Fitting a nanobody to nucleoid-associated protein KY440_08315

The surface this nanobody covers is an exposed strand and the neighbouring helical stretches of KY440_08315, a nucleoid-associated protein from Actinomycetota. All structures and binding changes described here are a model's predictions, not experimental observations.

Target sequence: MQQLMKQAQKMQQQLAQAQEQLAATEVSGTAGGGLVTATVTGSGEVLAVKIDPKAVDPDDVESLEDLVVAAIRDAASNAQELQQTTMGPLAGGLGGLGLPGM

Starting nanobody: DVQLVESGGGLVHPGGSLRLSCAASGRTASLLVMGWFRQAPGKDREFVAAINLDDGSTYYADSVQGRFTISRDNDKNSVYLQMNSLKPEDTAVYYCAAAVHTLDLFGPEYYKYWGRGTQVTVSS

This is the structural model for those sequences.
């Protein structure tokens, strides 16, 4: 009982540390061959969007909106991959129910 | 997607210097980190140096601290590794690597893009 409680506390500490690392980490994504770049945290919070002026056409704002969404989704996908890399070993340690990496 | 090409490897005497270059091409706008790893025969790939492309922060393995310097060109997707005071123990294939995130710059599993490598041999 005491050894099982100690192991659970260690896993909780490791999980919290991994989540803090992810929240402090920047992850990038891009769309349009680099015309729009988005930055999110490893936890998925959007931090910034950078738009190359070449992507701006006042007569076609809809295309820019699509590029911004695509860049943010790309960054979010990269953040999810990072989460799997970071959290995968911890999930495996919780009884082997987690799928390693994806 | 992103292609990395290393150059500048070669044969040098102990105490000598070499400068490695890595040029990134393709969809490089999302790169946040570039760095160098090396692999000696029969050993695992090990971290050498990395640079955060956004803020310019640099990181080094203890074994090369003070002897190697990583840098980048302004407005170019190239990084360099100046290697001074080379030792036989520095003999390895040196690989350029890049990532779209800044977590754990020391682990090779955190880098998405890799070059083909360039041989560095330090020998009498």
């Amino acid at each position: 009982m005491q050894q099982l409680m100690k192991q659970a506390q260690k896993m909780q500490q490791q999980l919290a540390q991994a989540q803090e690392q992810l929240a402090a980490t920047e992850v990038s994504g891009t769309a349009g061959g680099g015309l729009v770049t988005a930055t999110v945290t490893g936890s998925g919070e959007v931090l910034a969007v950078k738009i190359d002026p070449k992507a701006v056409d006042p007569d076609d704002v809809e295309s820019l909106e699509d590029l911004v969404v695509a860049a943010i989704r790309d960054a979010a996908s990269n953040a999810q991959e990072l989460q799997q890399t970071t959290m995968g070993p911890l999930a495996g340690g919780l009884g082997g129910l987690g799928l390693p990496g994806m | 997607d992103v292609q990395l090409v290393e150059s500048g490897g070669g044969l040098v005497h102990p105490g000598g210097s070499l400068r490695l270059s890595c040029a990134a091409s393709g969809r490089t706008a999302s790169l946040l980190v570039m760095g160098w790893f090396r692999q000696a025969p029969g050993k695992d790939r090990e971290f050498v140096a990395a640079i955060n492309l956004d803020d310019g922060s640099t990181y080094y393995a203890d074994s090369v601290q003070g002897r190697f310097t990583i840098s980048r060109d302004n407005d170019k997707n190239s990084v360099y590794l100046q290697m001074n005071s080379l030792k036989p123990e520095d003999t390895a294939v040196y690989y350029c690597a890049a990532a779209v995130h800044t977590l754990d710059l020391f682990g090779p599993e955190y880098y998405k893009y890799w070059g083909r490598g360039t041989q560095v041999t330090v020998s009498s």

Numbering is sequential along each chain, with no antibody scheme. At the start, binder Ser30, Val100 and Thr102 hydrogen bond to the target strand at Glu26 and Ser28, while binder His101, Leu103 and Tyr110 gather around the target's helical Leu82. Each candidate is made from, and compared with, the best design so far, called the template.

What does Ser30Thr/Leu32Tyr/Leu103Tyr do across CDR1 and CDR3? It comes out behind in the prediction. In the template, Ser30 and Leu32 cover the target from Glu26 to Thr30, and Leu103 rests against target Gln21, Thr25, Leu82 and Thr86. The candidate cannot be placed reliably. Its larger side chains may crowd the interface, but none can be blamed individually.

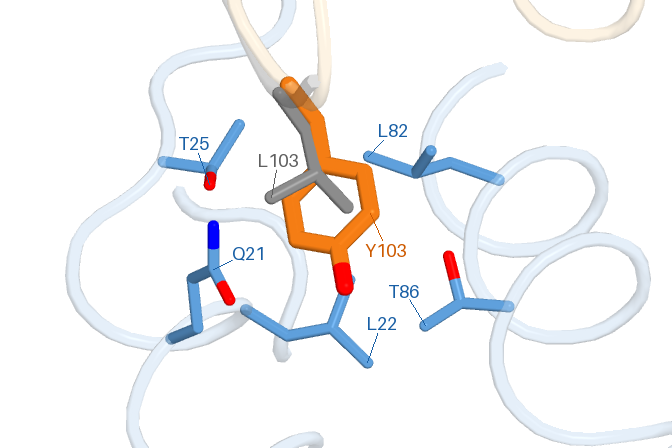
Leu103Tyr with target Gln21, Leu22, Thr25, Leu82 and Thr86, the old side chain in gray, the new one in orange and target residues in blue. Here and below, any dashes link polar atoms that lie close in one sampled model; the text follows the consensus of the predictions, so the two can differ.

How does Ser30Gly in CDR1 fare? It is expected to help, and the candidate becomes the template. Serine lies against target Ser28, Gly29 and Thr30; glycine gives up that packing but keeps the backbone hydrogen bond to Ser28. Binder Val100 gains a hydrogen bond to the same residue, although binder Leu32 and Thr102 lose some contact. Removing the side chain may let the backbone settle more comfortably against the strand.

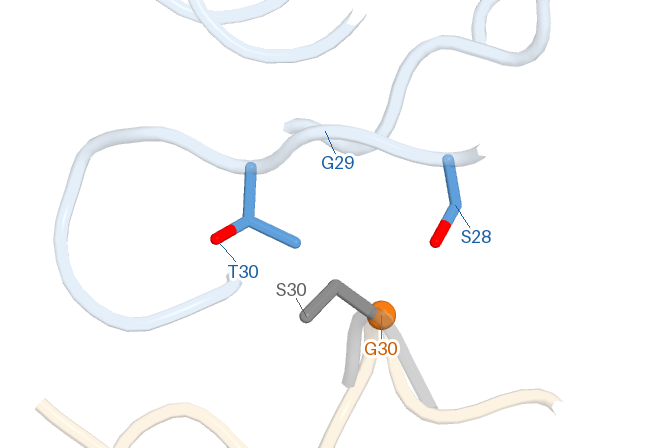
Ser30Gly beside target Ser28, Gly29 and Thr30.

What follows from Lys112Leu in CDR3? The prediction puts it far behind. Lysine hydrogen bonds to target Asn78, which a leucine side chain cannot do, and no dependable binding arrangement emerges. A greasy side chain may suit this polar spot poorly, though the lost bond alone need not explain so large a setback.

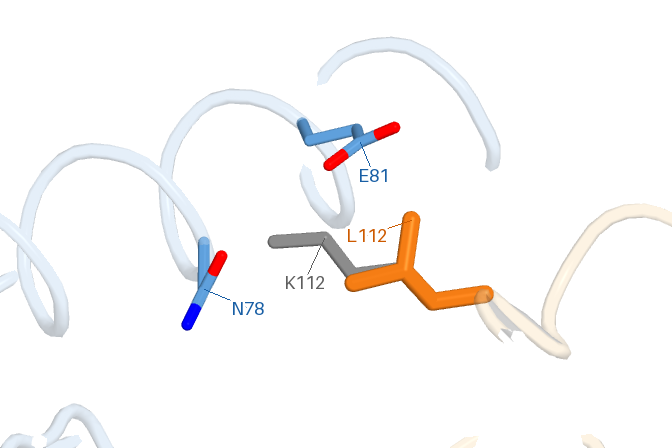
Lys112Leu, laid onto the template's pose, with target Asn78 and Glu81.

What is the effect of Tyr110Asp in CDR3? This substitution is expected to hurt. The tyrosine ring lies on target Leu82 and Thr85, and with aspartate the binder's placement becomes uncertain. A short, charged side chain is probably a poor cover for that largely nonpolar patch.

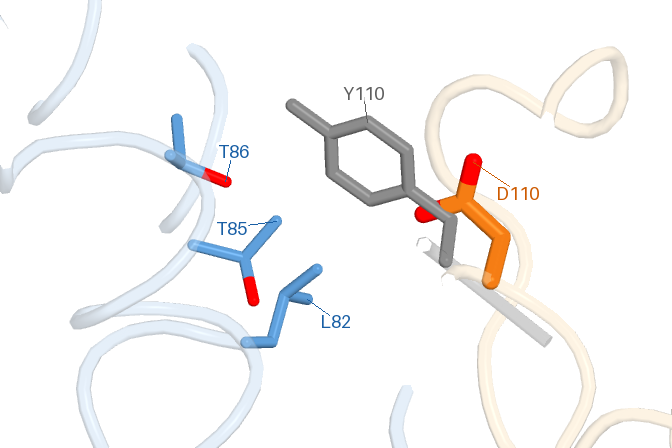
Tyr110Asp near target Leu82, Thr85 and Thr86.

Where does Val100Asn in CDR3 leave the design? It comes out about level in the prediction, so the template stands. Asparagine keeps the backbone hydrogen bonds to target Ser28 but loses valine's packing on target Asn78. Binder Ala29, Leu32 and Thr102 gain contacts, while the salt bridge from binder Arg27 to target Asp74 and the bond from binder Lys112 to target Asn78 disappear. The gains and losses may cancel.

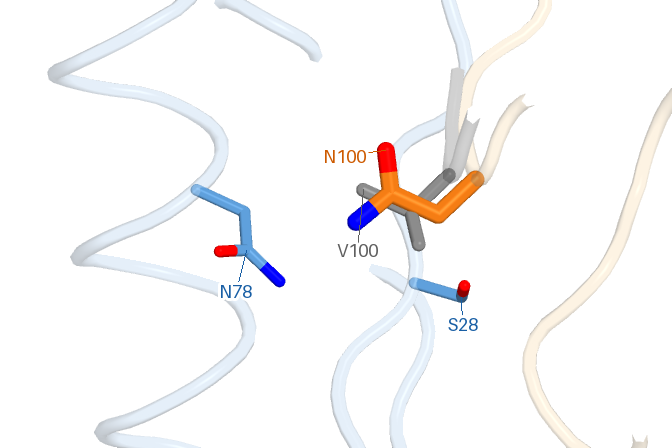
Val100Asn with target Ser28 and Asn78.

What about His101Arg, also in CDR3? It is expected to hurt greatly. Histidine touches both Val27 on the target's strand and Leu82 on its helix, whereas the arginine candidate finds no convincing fit. The space between these hydrophobic residues plausibly accepts a compact ring more readily than a long, charged chain.

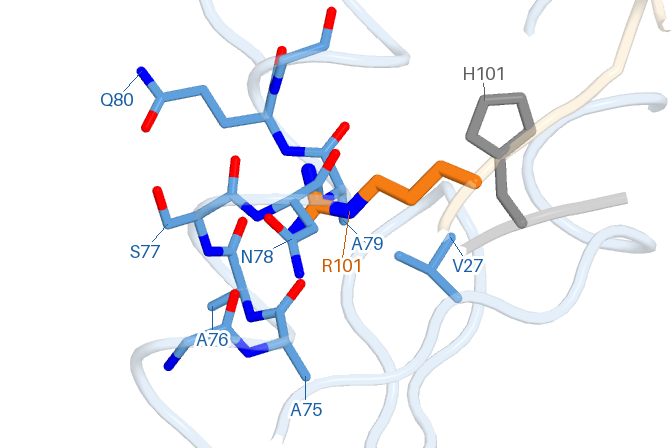
His101Arg, laid onto the template's pose, with target Val27 and the stretch from Asp74 to Glu81.

How does Tyr110Ala compare with the template? It falls behind in the prediction. Alanine makes no lasting contact where the ring covered target Leu82 and Thr85, and binder Glu109 also leaves Thr85, among other shifts. Contacts regained along the strand do not compensate. Since uncharged alanine suffers as well as aspartate, the missing ring is the likely common cause.

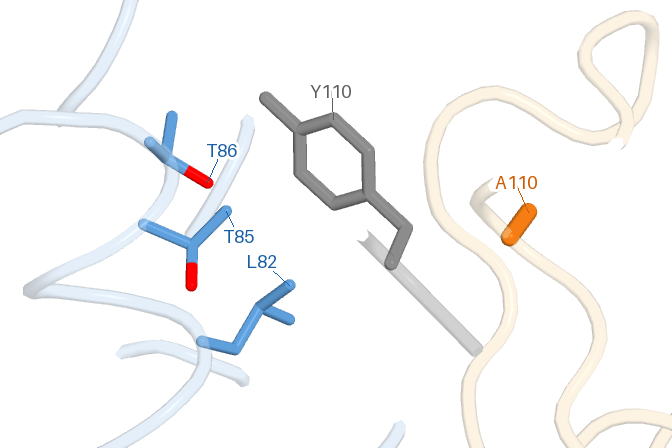
Tyr110Ala near target Leu82, Thr85 and Thr86.

What happens with Asp54Arg in CDR2? The candidate comes out ahead in the prediction and becomes the template. Aspartate holds a negative charge close to the target's negative Glu26, and arginine forms a salt bridge there instead. Binder Leu32 also regains target Val27, and binder Thr102 recovers a hydrogen bond to the Glu26 backbone. Turning repulsion into attraction is the simplest explanation.

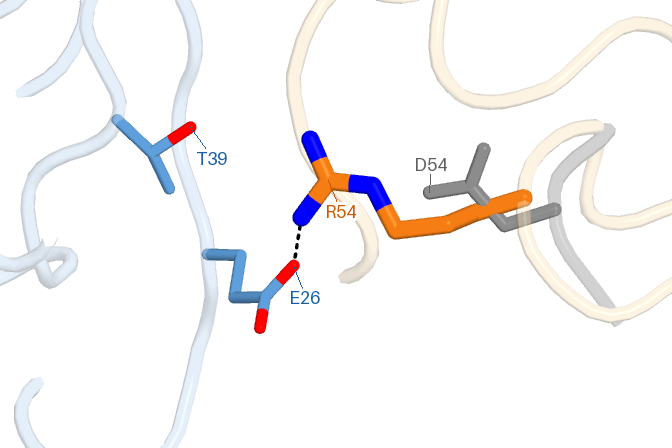
Asp54Arg with target Glu26 and Thr39.

What does Val100Asn do on this template? Predicted binding is essentially unchanged, and valine stays. Again the backbone bonds to target Ser28 survive while packing on target Asn78 goes. Among other adjustments, binder Leu103 trades target Thr86 for Gln21. Position 100 seems to work mainly through its backbone.

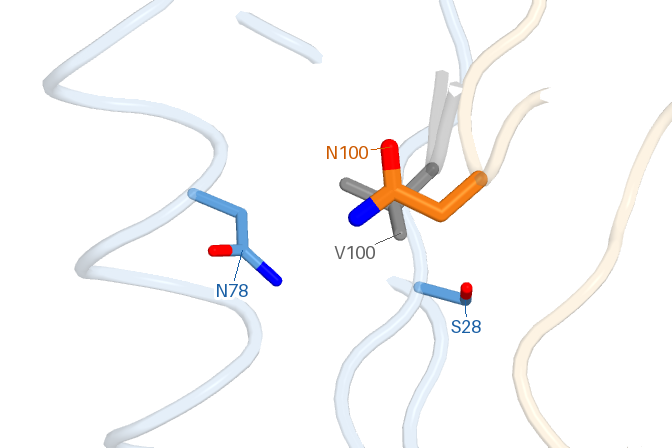
Val100Asn beside target Ser28 and Asn78.

How does Tyr110Phe fare? It draws about even in the prediction and is not adopted. Phenylalanine covers target Leu82 and Thr85 as tyrosine does, although binder Thr102 loses a hydrogen bond to target Glu26. Set beside alanine and aspartate, this suggests that the ring matters and its hydroxyl is dispensable.

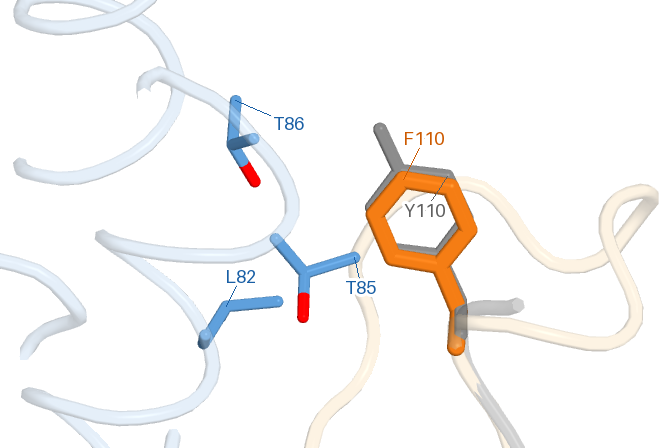
Tyr110Phe with target Leu82, Thr85 and Thr86.

What comes of Gly30Leu/Arg54Pro/Tyr110Asn, spread over all three CDRs? The combination is expected to hurt severely, and its position on the target is unresolved. Leucine adds bulk where glycine bonds to target Ser28, proline cannot form the salt bridge to target Glu26, and asparagine removes the ring from target Leu82 and Thr85. Each is a plausible cost, but their shares cannot be separated.

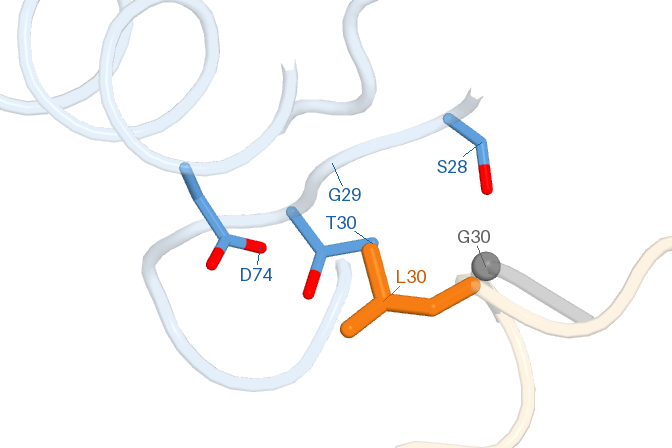
Gly30Leu, laid onto the template's pose, with target Ser28, Gly29, Thr30 and Asp74.

What does Leu32Lys in CDR1 bring? It comes out behind in the prediction. Leucine spans target Glu26, Val27 and Ser28, while lysine touches only Glu26 and forms no salt bridge with it. Binder Arg54 and Thr102 also lose their bonds to that glutamate. A second positive charge here appears to disturb an arrangement that leucine supports.

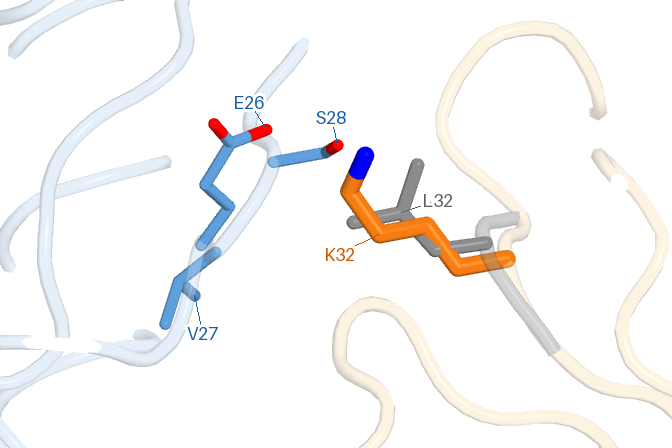
Leu32Lys with target Glu26, Val27 and Ser28.

How does Gly30Ala turn out? It is expected to hurt. Alanine keeps the backbone bond to target Ser28 and adds packing on Ser28, Gly29 and Thr30, much like the original serine, while binder Lys112 loses its bond to target Asn78. Both alanine and serine touch more of the target than glycine yet do worse, which suggests that even a small side chain gets in the way.

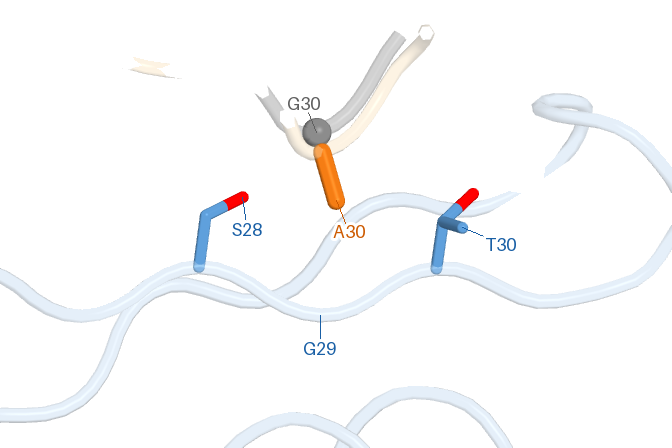
Gly30Ala beside target Ser28, Gly29 and Thr30.

Where does Gly30Ser/Arg54Tyr/Glu109Asp land? It lands far behind in the prediction, without a trustworthy model of the complex. Serine restores a side chain beside target Ser28, tyrosine removes the charge paired with target Glu26, and aspartate shortens a CDR3 residue that touches target Thr85. Earlier candidates make the first two suspect, but no substitution is isolated here.

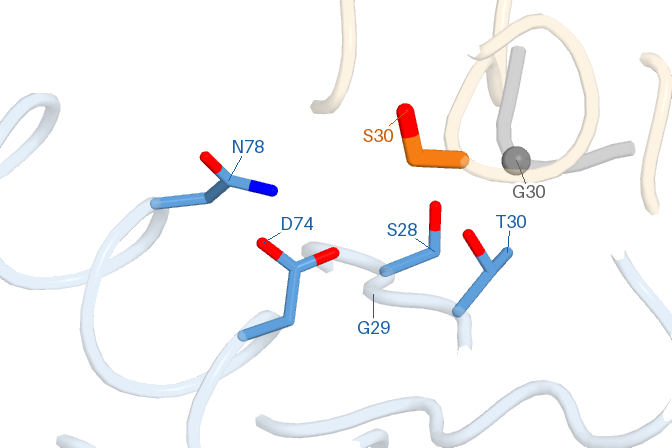
Gly30Ser with target Ser28, Gly29, Thr30, Asp74 and Asn78.

What is the effect of Ala99Arg/Val100Asn/Tyr110Phe in CDR3? It is expected to help greatly, and all three substitutions enter the template. Binder Asn100 keeps valine's contacts with target Ser28 and Asn78, and binder Phe110 stays on target Leu82 and Thr85. Neither alanine nor arginine at position 99 touches the target consistently. Binder Leu103 exchanges target Thr86 for Gln21, and binder Lys112 loses its bond to Asn78. These contacts do not explain the gain. Because the other two substitutions are each neutral alone, Arg99 may act indirectly, or the combination may be what matters.

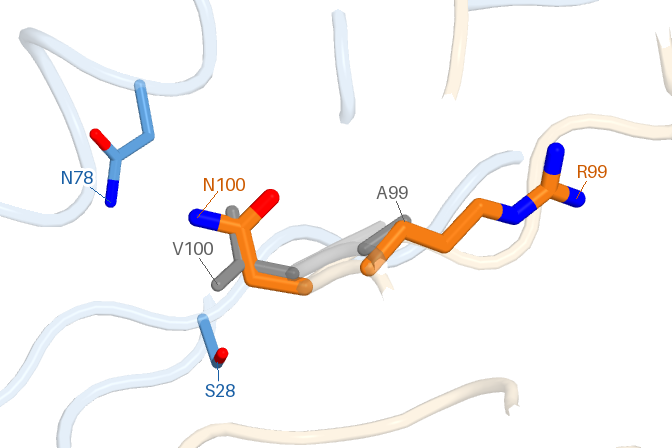
Ala99Arg/Val100Asn with target Ser28 and Asn78.

What happens with Leu105Ile in CDR3? The prediction places it behind the template. Leucine only grazes target Gln21, and isoleucine has no persistent contact. Further away, binder Leu32 loses target Val27 and Ser28, and binder Arg54 loses a hydrogen bond to target Thr39. Branching nearer the backbone may reshape the loop and shift the binder.

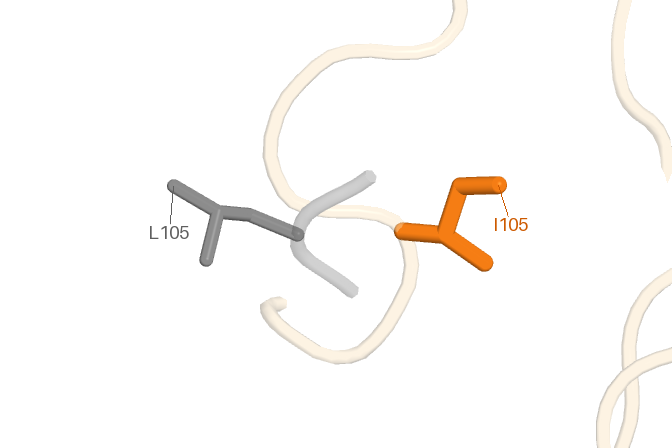
Leu105Ile, with the template laid onto the new pose and no target residue near enough to draw.

The best design overall carries Ser30Gly/Asp54Arg/Ala99Arg/Val100Asn/Tyr110Phe. It comes out far ahead of the starting nanobody in the prediction, with a confidently modelled interface.

Final nanobody: DVQLVESGGGLVHPGGSLRLSCAASGRTAGLLVMGWFRQAPGKDREFVAAINLRDGSTYYADSVQGRFTISRDNDKNSVYLQMNSLKPEDTAVYYCAARNHTLDLFGPEFYKYWGRGTQVTVSS

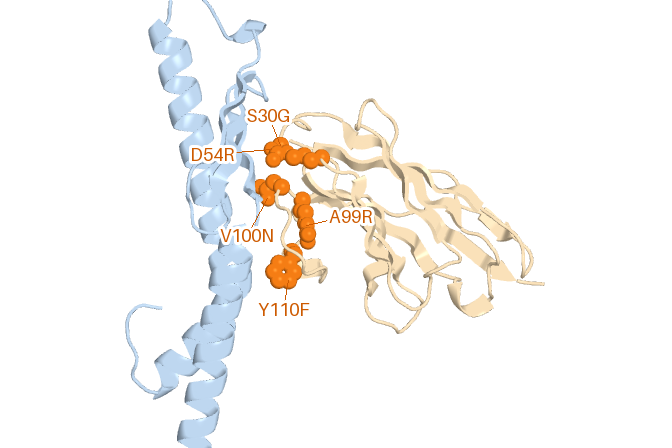
The whole final complex, with the target pale blue, the binder pale orange and side chains that differ from the start as orange spheres.

Along the target's strand, the predictions favor backbone pairing from binder positions 100 and 102 to target Ser28 and Glu26, with either valine or asparagine at 100. Around that pairing they favor glycine at binder position 30, leucine at 32, and arginine at 54 to complement target Glu26. On the helical side they favor keeping binder His101 and Leu103 against target Leu82, with an aromatic ring at 110 covering Leu82 and Thr85. Binder Arg99 is supported only together with Asn100 and Phe110.

In the binder, the predictions argue against a side chain at 30, lysine at 32, a negative charge at 54, arginine at 101 and loss of the ring at 110. They also disfavor isoleucine at 105 and leucine at 112, so a position with little direct contact is not necessarily free to change.